Mutational analysis of a nanobody designed against a Pseudomonas DUF3077 protein

The target is a DUF3077 domain-containing protein from Pseudomonas, and the sequence used may cover only one of its domains. The binding site comprises a helix near the C-terminus and loops near the N-terminus.

Target sequence: MTHDLDSWTTVGTETCHDLYRIKPGVHVERAFQELSALLSMVRHLTQQADKNDDPVALEAARYLSALARALGTDIESGKALRDAIH

Starting nanobody sequence: QVQLVESGGGLVQAGGSLRLSCAASGFTSSNNAMGWYRQAPGKEREFVAAIMRSSGFTYYADSVKGRFTISRDNAKNTVYLQMNSLKPEDTAVYYCAVFIISFGDPTTVTVYWGQGTQVTVSS

Modelled complex:
């Protein structure tokens, strides 16, 4: 069982849009749930933009993709610190 | 130049308490963690406790849970280890460590160690 891998949090290092910062201390399970939700939204919006030639959907997909990148990288940073500690 | 200065070690009777301090300097990143490790004679260094600077999230070894408490004073850049209900098995050199995420690579961590402070718990 890998419970030690499930026992870390976001760090608060990553930002996006020169405005937002990932909140430190978000537990890894919730952080992954949020990431999964973001990626699902991006996939849906990208499909709608392609199918319907919808520029608002495209811009929303690009906007949320930056958040997903920041969250994913911050989760990885938390794991790196957790692994270095142990 | 990262520097870690430990203090608070000493001799104490079983059941007693000690508080260790570690003052850190020489780094600019706030995205770090600090912790305590210990090494008894003839044994490998083992993890005791750690705390994340930004969130205050803590980790403890099973052997010290409920007896030891790690905390930080971010203004002093200092980490503390409050050690209660001490046992002879806690006798060791206690080392402070700081874990710093490398600039430009959020998955690379550099570790710096203090010189250690002796804790001796007598029967």
């Amino acid at each position: 069982m890998t419970h030690d891998l499930d026992s870390w949090t976001t760090v608060g290092t990553e930002t996006c849009h020169d405005l937002y910062r990932i909140k430190p201390g978000v537990h890894v399970e919730r952080a992954f749930q949020e990431l999964s939700a973001l990626l699902s939204m991006v996939r849906h919006l990208t499909q709608q933009a392609d199918k319907n030639d919808d520029p608002v959907a495209l811009e929303a997909a690009r906007y949320l993709s930056a958040l997903a990148r920041a969250l994913g990288t911050d989760i990885e940073s938390g794991k790196a610190l957790r692994d270095a500690i142990h | 130049q990262v520097q870690l200065v430990e203090s608070g070690g000493g001799l104490v009777q079983a059941g007693g308490s000690l508080r260790l301090s570690c003052a850190a300097s020489g780094f600019t990143s706030s995205n770090n963690a600090m912790g305590w490790y210990r090494q008894a004679p003839g044994k490998e260094r083992e993890f005791v406790a750690a705390i994340m600077r930004s969130s205050g999230f803590t980790y403890y070894a099973d052997s010290v849970k409920g007896r030891f408490t790690i905390s930080r004073d971010n203004a002093k850049n200092t980490v503390y280890l409050q050690m209660n209900s001490l046992k002879p098995e806690d006798t060791a050199v206690y080392y402070c460590a700081v874990f710093i995420i490398s600039f430009g690579d959020p998955t690379t961590v550099t570790v710096y160690w203090g010189q250690g402070t002796q804790v001796t718990v007598s029967s």

All structures and binding effects described here are computed, and none is measured. Residues are numbered sequentially along each chain, without an antibody numbering scheme. Each variant is built from and compared with the template, the best design so far. Initially, the nanobody's CDR1 and CDR2 meet the loops, while CDR3 lies along the helix, with support from CDR2 and the framework.

1. The first variant carries S55T in CDR2 and P106T in CDR3. Predicted affinity for the target worsens. In the template, Ser55 rests against target Pro24, and Pro106 against target Thr73 and Ser77. The variant cannot be placed reliably on the target, so its contacts offer no explanation and neither mutation can be singled out.

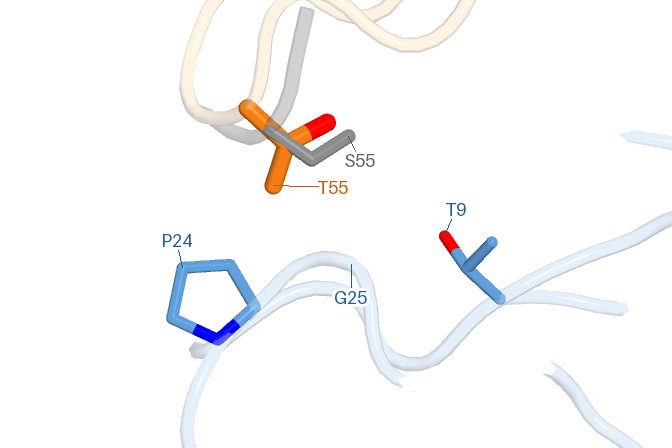
S55T overlaid on the template's pose near target Thr9, Pro24 and Gly25, with the old side chain gray, the new one orange and target residues blue. Only one of the repeated predictions is pictured each time, with dashes for its possible hydrogen bonds; a bond that most other predictions lack is treated as absent in the text.

2. As modelled, F103I with T107V, both in CDR3, is a gain for binding. Phe103 has no consistent partner, whereas Ile103 meets target Thr73. Val107 keeps threonine's contact with target Glu76, adds a backbone hydrogen bond to it and reaches target Ala80, a plausible match for a side chain with a methyl in place of a hydroxyl. The pose also shifts: among other changes, binder Met52 moves from target Leu81 to Val11, and binder Ser55 hydrogen-bonds to the Val11 backbone. The pair shares the credit, and this variant becomes the template.

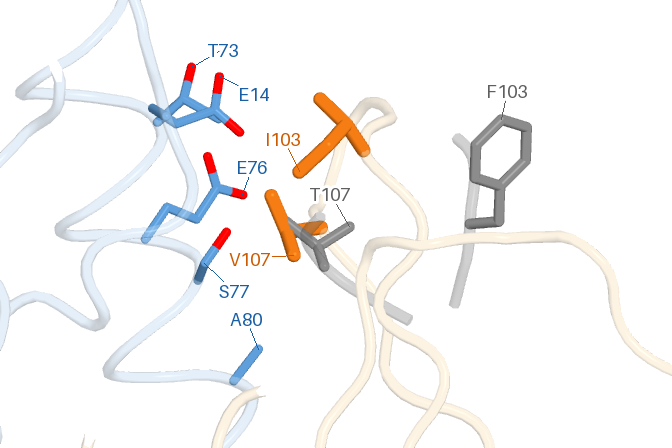
T107V and F103I with target Glu14, Thr73, Glu76, Ser77 and Ala80.

3. Under F57Y in CDR2, the interface is expected to become weaker. Phe57 lies against target Pro24 and Gly25, while Tyr57 instead contacts target His3, Thr9 and His27, with a hydrogen bond to His3. The added hydroxyl may favor this more polar setting at the expense of useful packing on the loop.

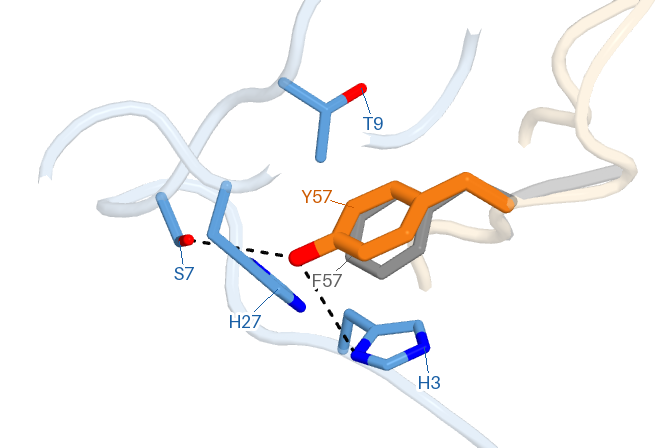
F57Y with target His3, Ser7, Thr9 and His27, the template overlaid on the variant's pose.

4. Where S54D in CDR2 and P106Q in CDR3 are made together, predicted affinity climbs. Before and after, position 54 only grazes target Gly12 and Arg21, and position 106 only grazes target Glu76. Elsewhere, binder Met52 regains target Leu81 and binder Val107 adds target Ser77. Aspartate may suit the positive charge of Arg21, and removing proline may let CDR3 settle, but the direct contacts establish neither. Both mutations enter the template.

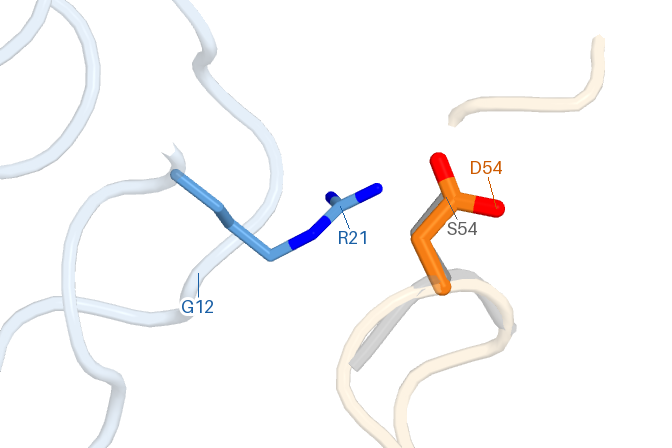
S54D beside target Gly12 and Arg21.

5. Following V107H, the modelled complex is less stable. His107 hydrogen-bonds to target Ser77 and the backbone of target Thr73, but gives up valine's contact with target Ala80 and its backbone bond to target Glu76. Binder Met52 also loses target Leu81. A compact nonpolar side chain appears to fit this part of the helix better than a polar ring.

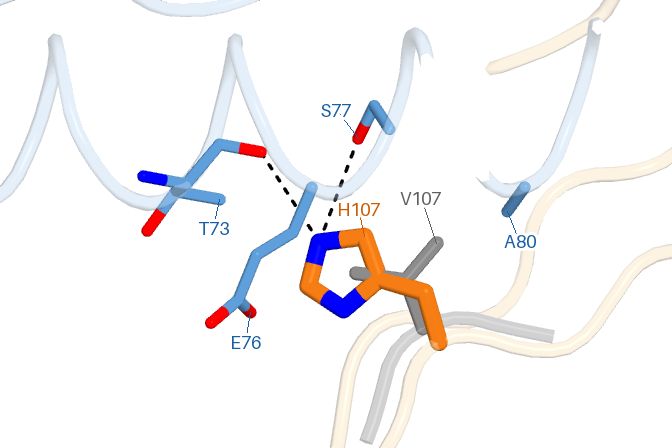
V107H with target Thr73, Glu76, Ser77 and Ala80.

6. The next variant carries Y59M in CDR2. Predicted affinity improves. Tyr59 contacts target Leu81 and Ile85, whereas Met59 keeps only Leu81, and binder Phe57 now also reaches target Val11. The slimmer, flexible methionine may retain hydrophobic packing while leaving its neighbor room to settle. Met59 is carried forward in the template.

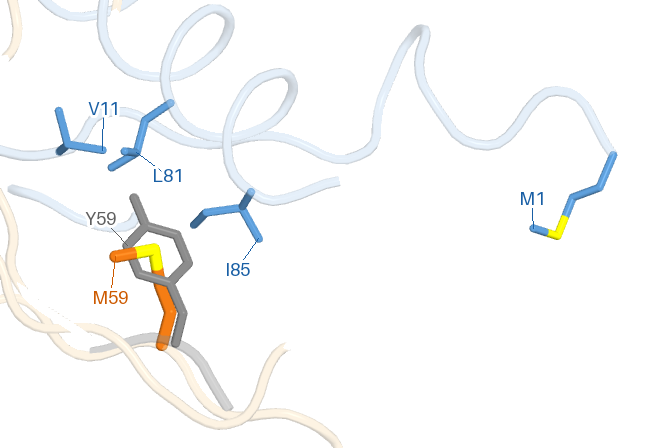
Y59M with target Met1, Val11, Leu81 and Ile85.

7. By the computation, S55T alone is a loss for binding. Thr55 stays against target Gly12 and Pro24 but lacks serine's hydrogen bond to the target Val11 backbone. Binder Met52 loses target Leu81, and binder Phe57 loses Val11. The extra methyl probably disturbs a close fit between CDR2 and the target loop.

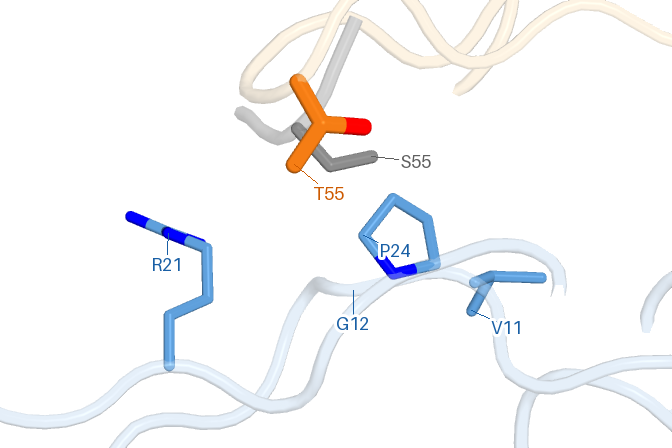
S55T with target Val11, Gly12, Arg21 and Pro24.

8. Under A33R in CDR1 and Q106F in CDR3, the predicted interface becomes far weaker. Arg33 contacts target Leu81, as alanine does, and Phe106 remains at the margin of target Glu76. Binder Met59 loses Leu81, although binder Ile101 and Val109 gain it. A long, charged side chain against this hydrophobic residue is a likely cost, but Phe106 may also contribute.

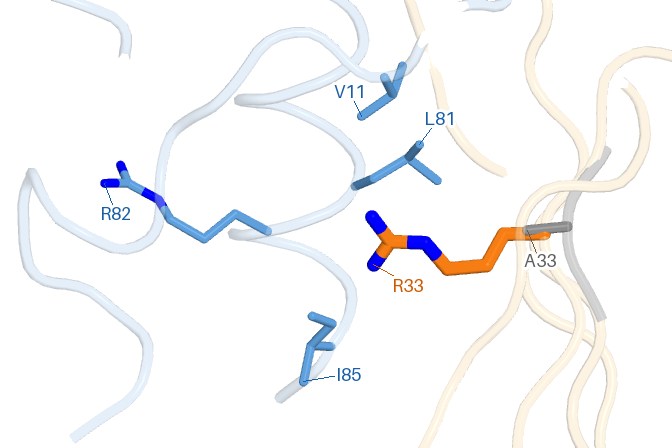
A33R with target Val11, Leu81, Arg82 and Ile85.

9. Where N31D in CDR1 is combined with F57L, computed affinity slips. Asn31 rests on target Thr13, whereas Asp31 loses that contact and brings a negative charge close to target Glu14. Leu57 retains target Val11 and Pro24 but no longer reaches Gly25. Charge repulsion and reduced coverage of the loop are both plausible causes.

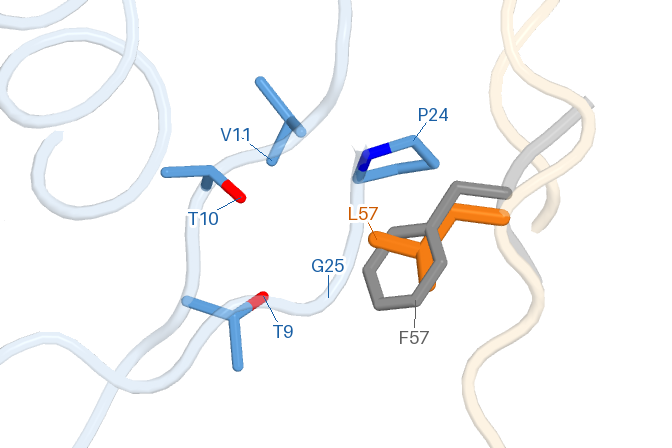
F57L with target Thr9, Thr10, Val11, Pro24 and Gly25.

10. Following I103T, the complex is predicted to be about equally stable. Both residues contact target Thr73, and binder Tyr37 adds packing against target Ile85. Position 103 seems to accept either of these beta-branched side chains, polar or nonpolar. The template keeps Ile103.

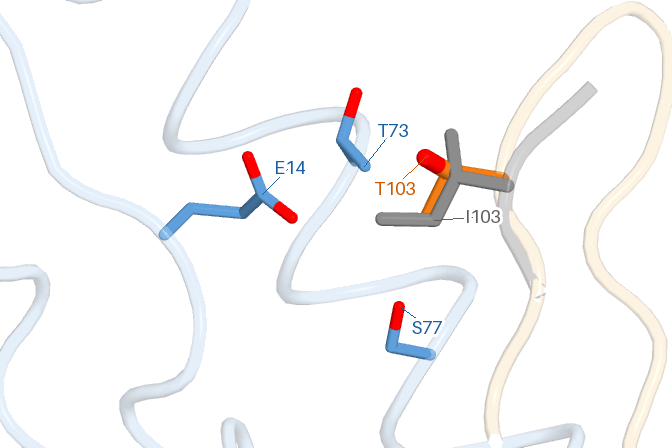
I103T with target Glu14, Thr73 and Ser77.

11. This variant carries D54W. Modelled affinity worsens. Tryptophan packs against target Arg21, which aspartate only skims, so closer contact brings no benefit here. The negative charge may be worth more near arginine than a large ring, although the contacts alone do not explain the loss.

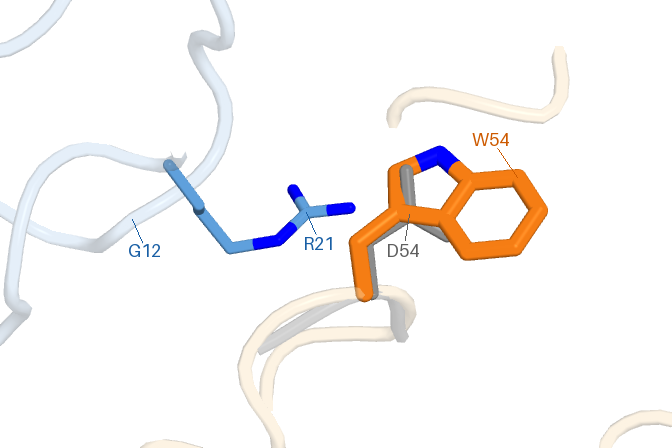
D54W beside target Gly12 and Arg21.

12. As predicted by computation, M52F with D54S, both in CDR2, is a large loss for binding. Phe52 keeps methionine's contacts with target Val11 and Leu81 and adds target Thr13, while Ser54 remains peripheral. Binder Asn31 loses Thr13, and binder Ala33 and Met59 both lose Leu81. The rigid ring may displace its neighbors, but its effect cannot be separated from the removal of aspartate.

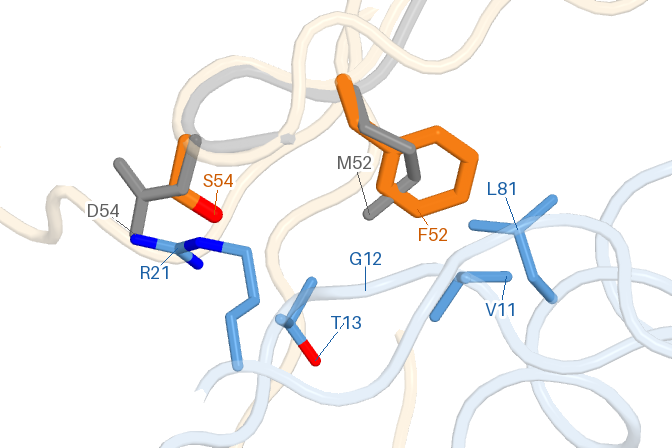
M52F and D54S with target Val11, Gly12, Thr13, Arg21 and Leu81.

13. Under F57A, the interface is expected to become much weaker. Of the target residues covered by phenylalanine, Val11, Pro24 and Gly25, alanine reaches only Pro24. Binder Ala33 also loses target Leu81. Taken with the tyrosine and leucine variants, this suggests that the loop surface suits a broad, wholly nonpolar ring.

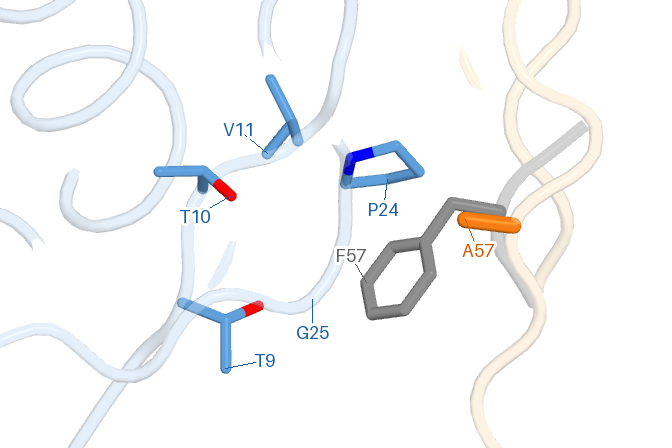
F57A with target Thr9, Thr10, Val11, Pro24 and Gly25.

14. Where D54Q is paired with F99W in CDR3, predicted affinity falls. Gln54 only brushes target Thr13 and Arg21, and Trp99 meets the same target residues as phenylalanine: Leu81, Ala84 and Ile85. These contacts do not account for the decline, which could reflect the lost charge, the larger ring or both.

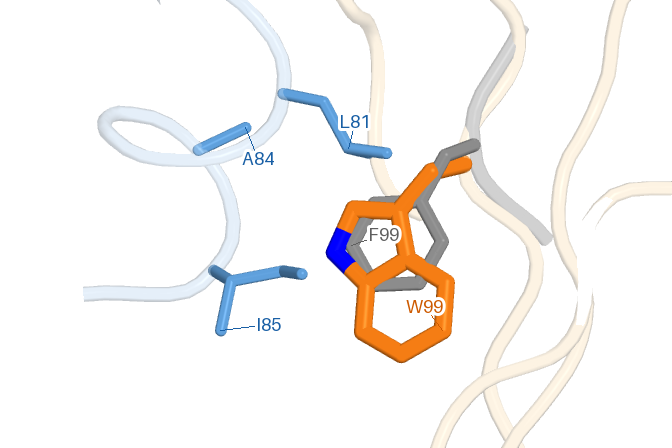
F99W with target Leu81, Ala84 and Ile85.

15. Following N31D and F99L, the computed complex is less stable. Asp31 retains only marginal contact with target Thr13, and Leu99 keeps target Leu81 but loses Ala84 and Ile85. Binder Ala33 loses Leu81, and binder Tyr37 loses its hydrogen bond to the Ile85 backbone. Leucine may be too small to span this patch, although Asp31 could share the responsibility.

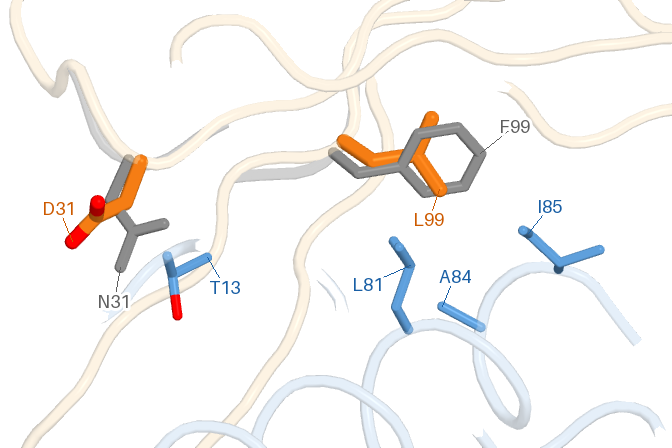
F99L and N31D with target Thr13, Leu81, Ala84 and Ile85.

16. This variant carries V107Y and V109K, both in CDR3. Predicted affinity worsens sharply. The two valines together cover target Glu76, Ser77, Ala80 and Ala84, whereas neither replacement keeps a consistent contact, and the backbone bond to Glu76 disappears. The small alanines probably allow a close approach that a bulky ring or a long, charged chain cannot match.

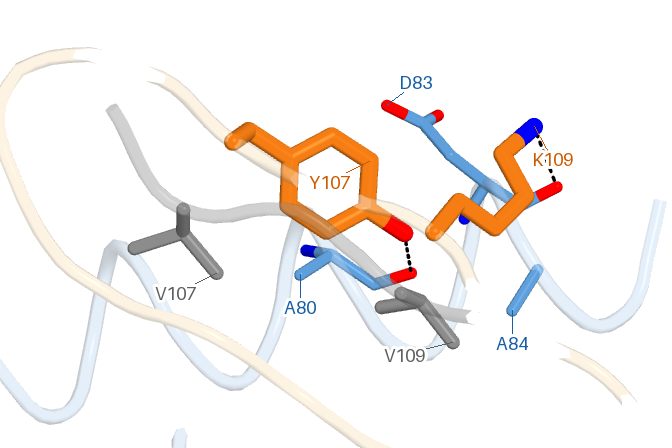
V107Y and V109K with target Ala80, Asp83 and Ala84, the template overlaid on the variant's pose.

The best design overall is variant 6, which combines S54D, Y59M, F103I, P106Q and T107V. It is predicted to bind far better than the starting nanobody, and its interface is modelled with confidence.

Final nanobody sequence: QVQLVESGGGLVQAGGSLRLSCAASGFTSSNNAMGWYRQAPGKEREFVAAIMRDSGFTMYADSVKGRFTISRDNAKNTVYLQMNSLKPEDTAVYYCAVFIISIGDQVTVTVYWGQGTQVTVSS

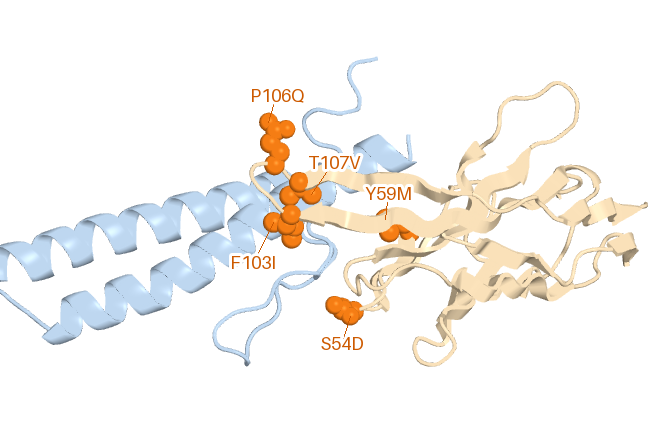
The final complex, with the target pale blue, the nanobody pale orange and side chains that differ from the start as orange spheres.

On the target helix, the predictions favor closely fitted nonpolar side chains. Binder Phe99 spans target Leu81, Ala84 and Ile85, while binder Ala33, Met52 and Met59 surround Leu81. Framework Phe47 and Tyr37 hold target Ile85 by packing and a hydrogen bond, respectively. Compact valines at binder positions 107 and 109 suit the stretch from target Glu76 to Ala84, and position 103 accepts isoleucine or threonine against target Thr73.

On the target loops, the predictions favor phenylalanine at binder position 57 over Val11, Pro24 and Gly25, and serine at 55 for its bond to the Val11 backbone. Neutral asparagine at 31 and aspartate at 54, near target Arg21, are also preferred, though less firmly.

The predictions argue against tyrosine or alanine at 57, threonine at 55, tryptophan at 54 and histidine at 107. On evidence from paired mutations only, they also disfavor a negative charge near target Glu14, bulky or charged replacements at 33, 52 and 109, and resizing the side chain at 99. Additional contacts or hydrogen bonds are not expected to help when they displace existing packing.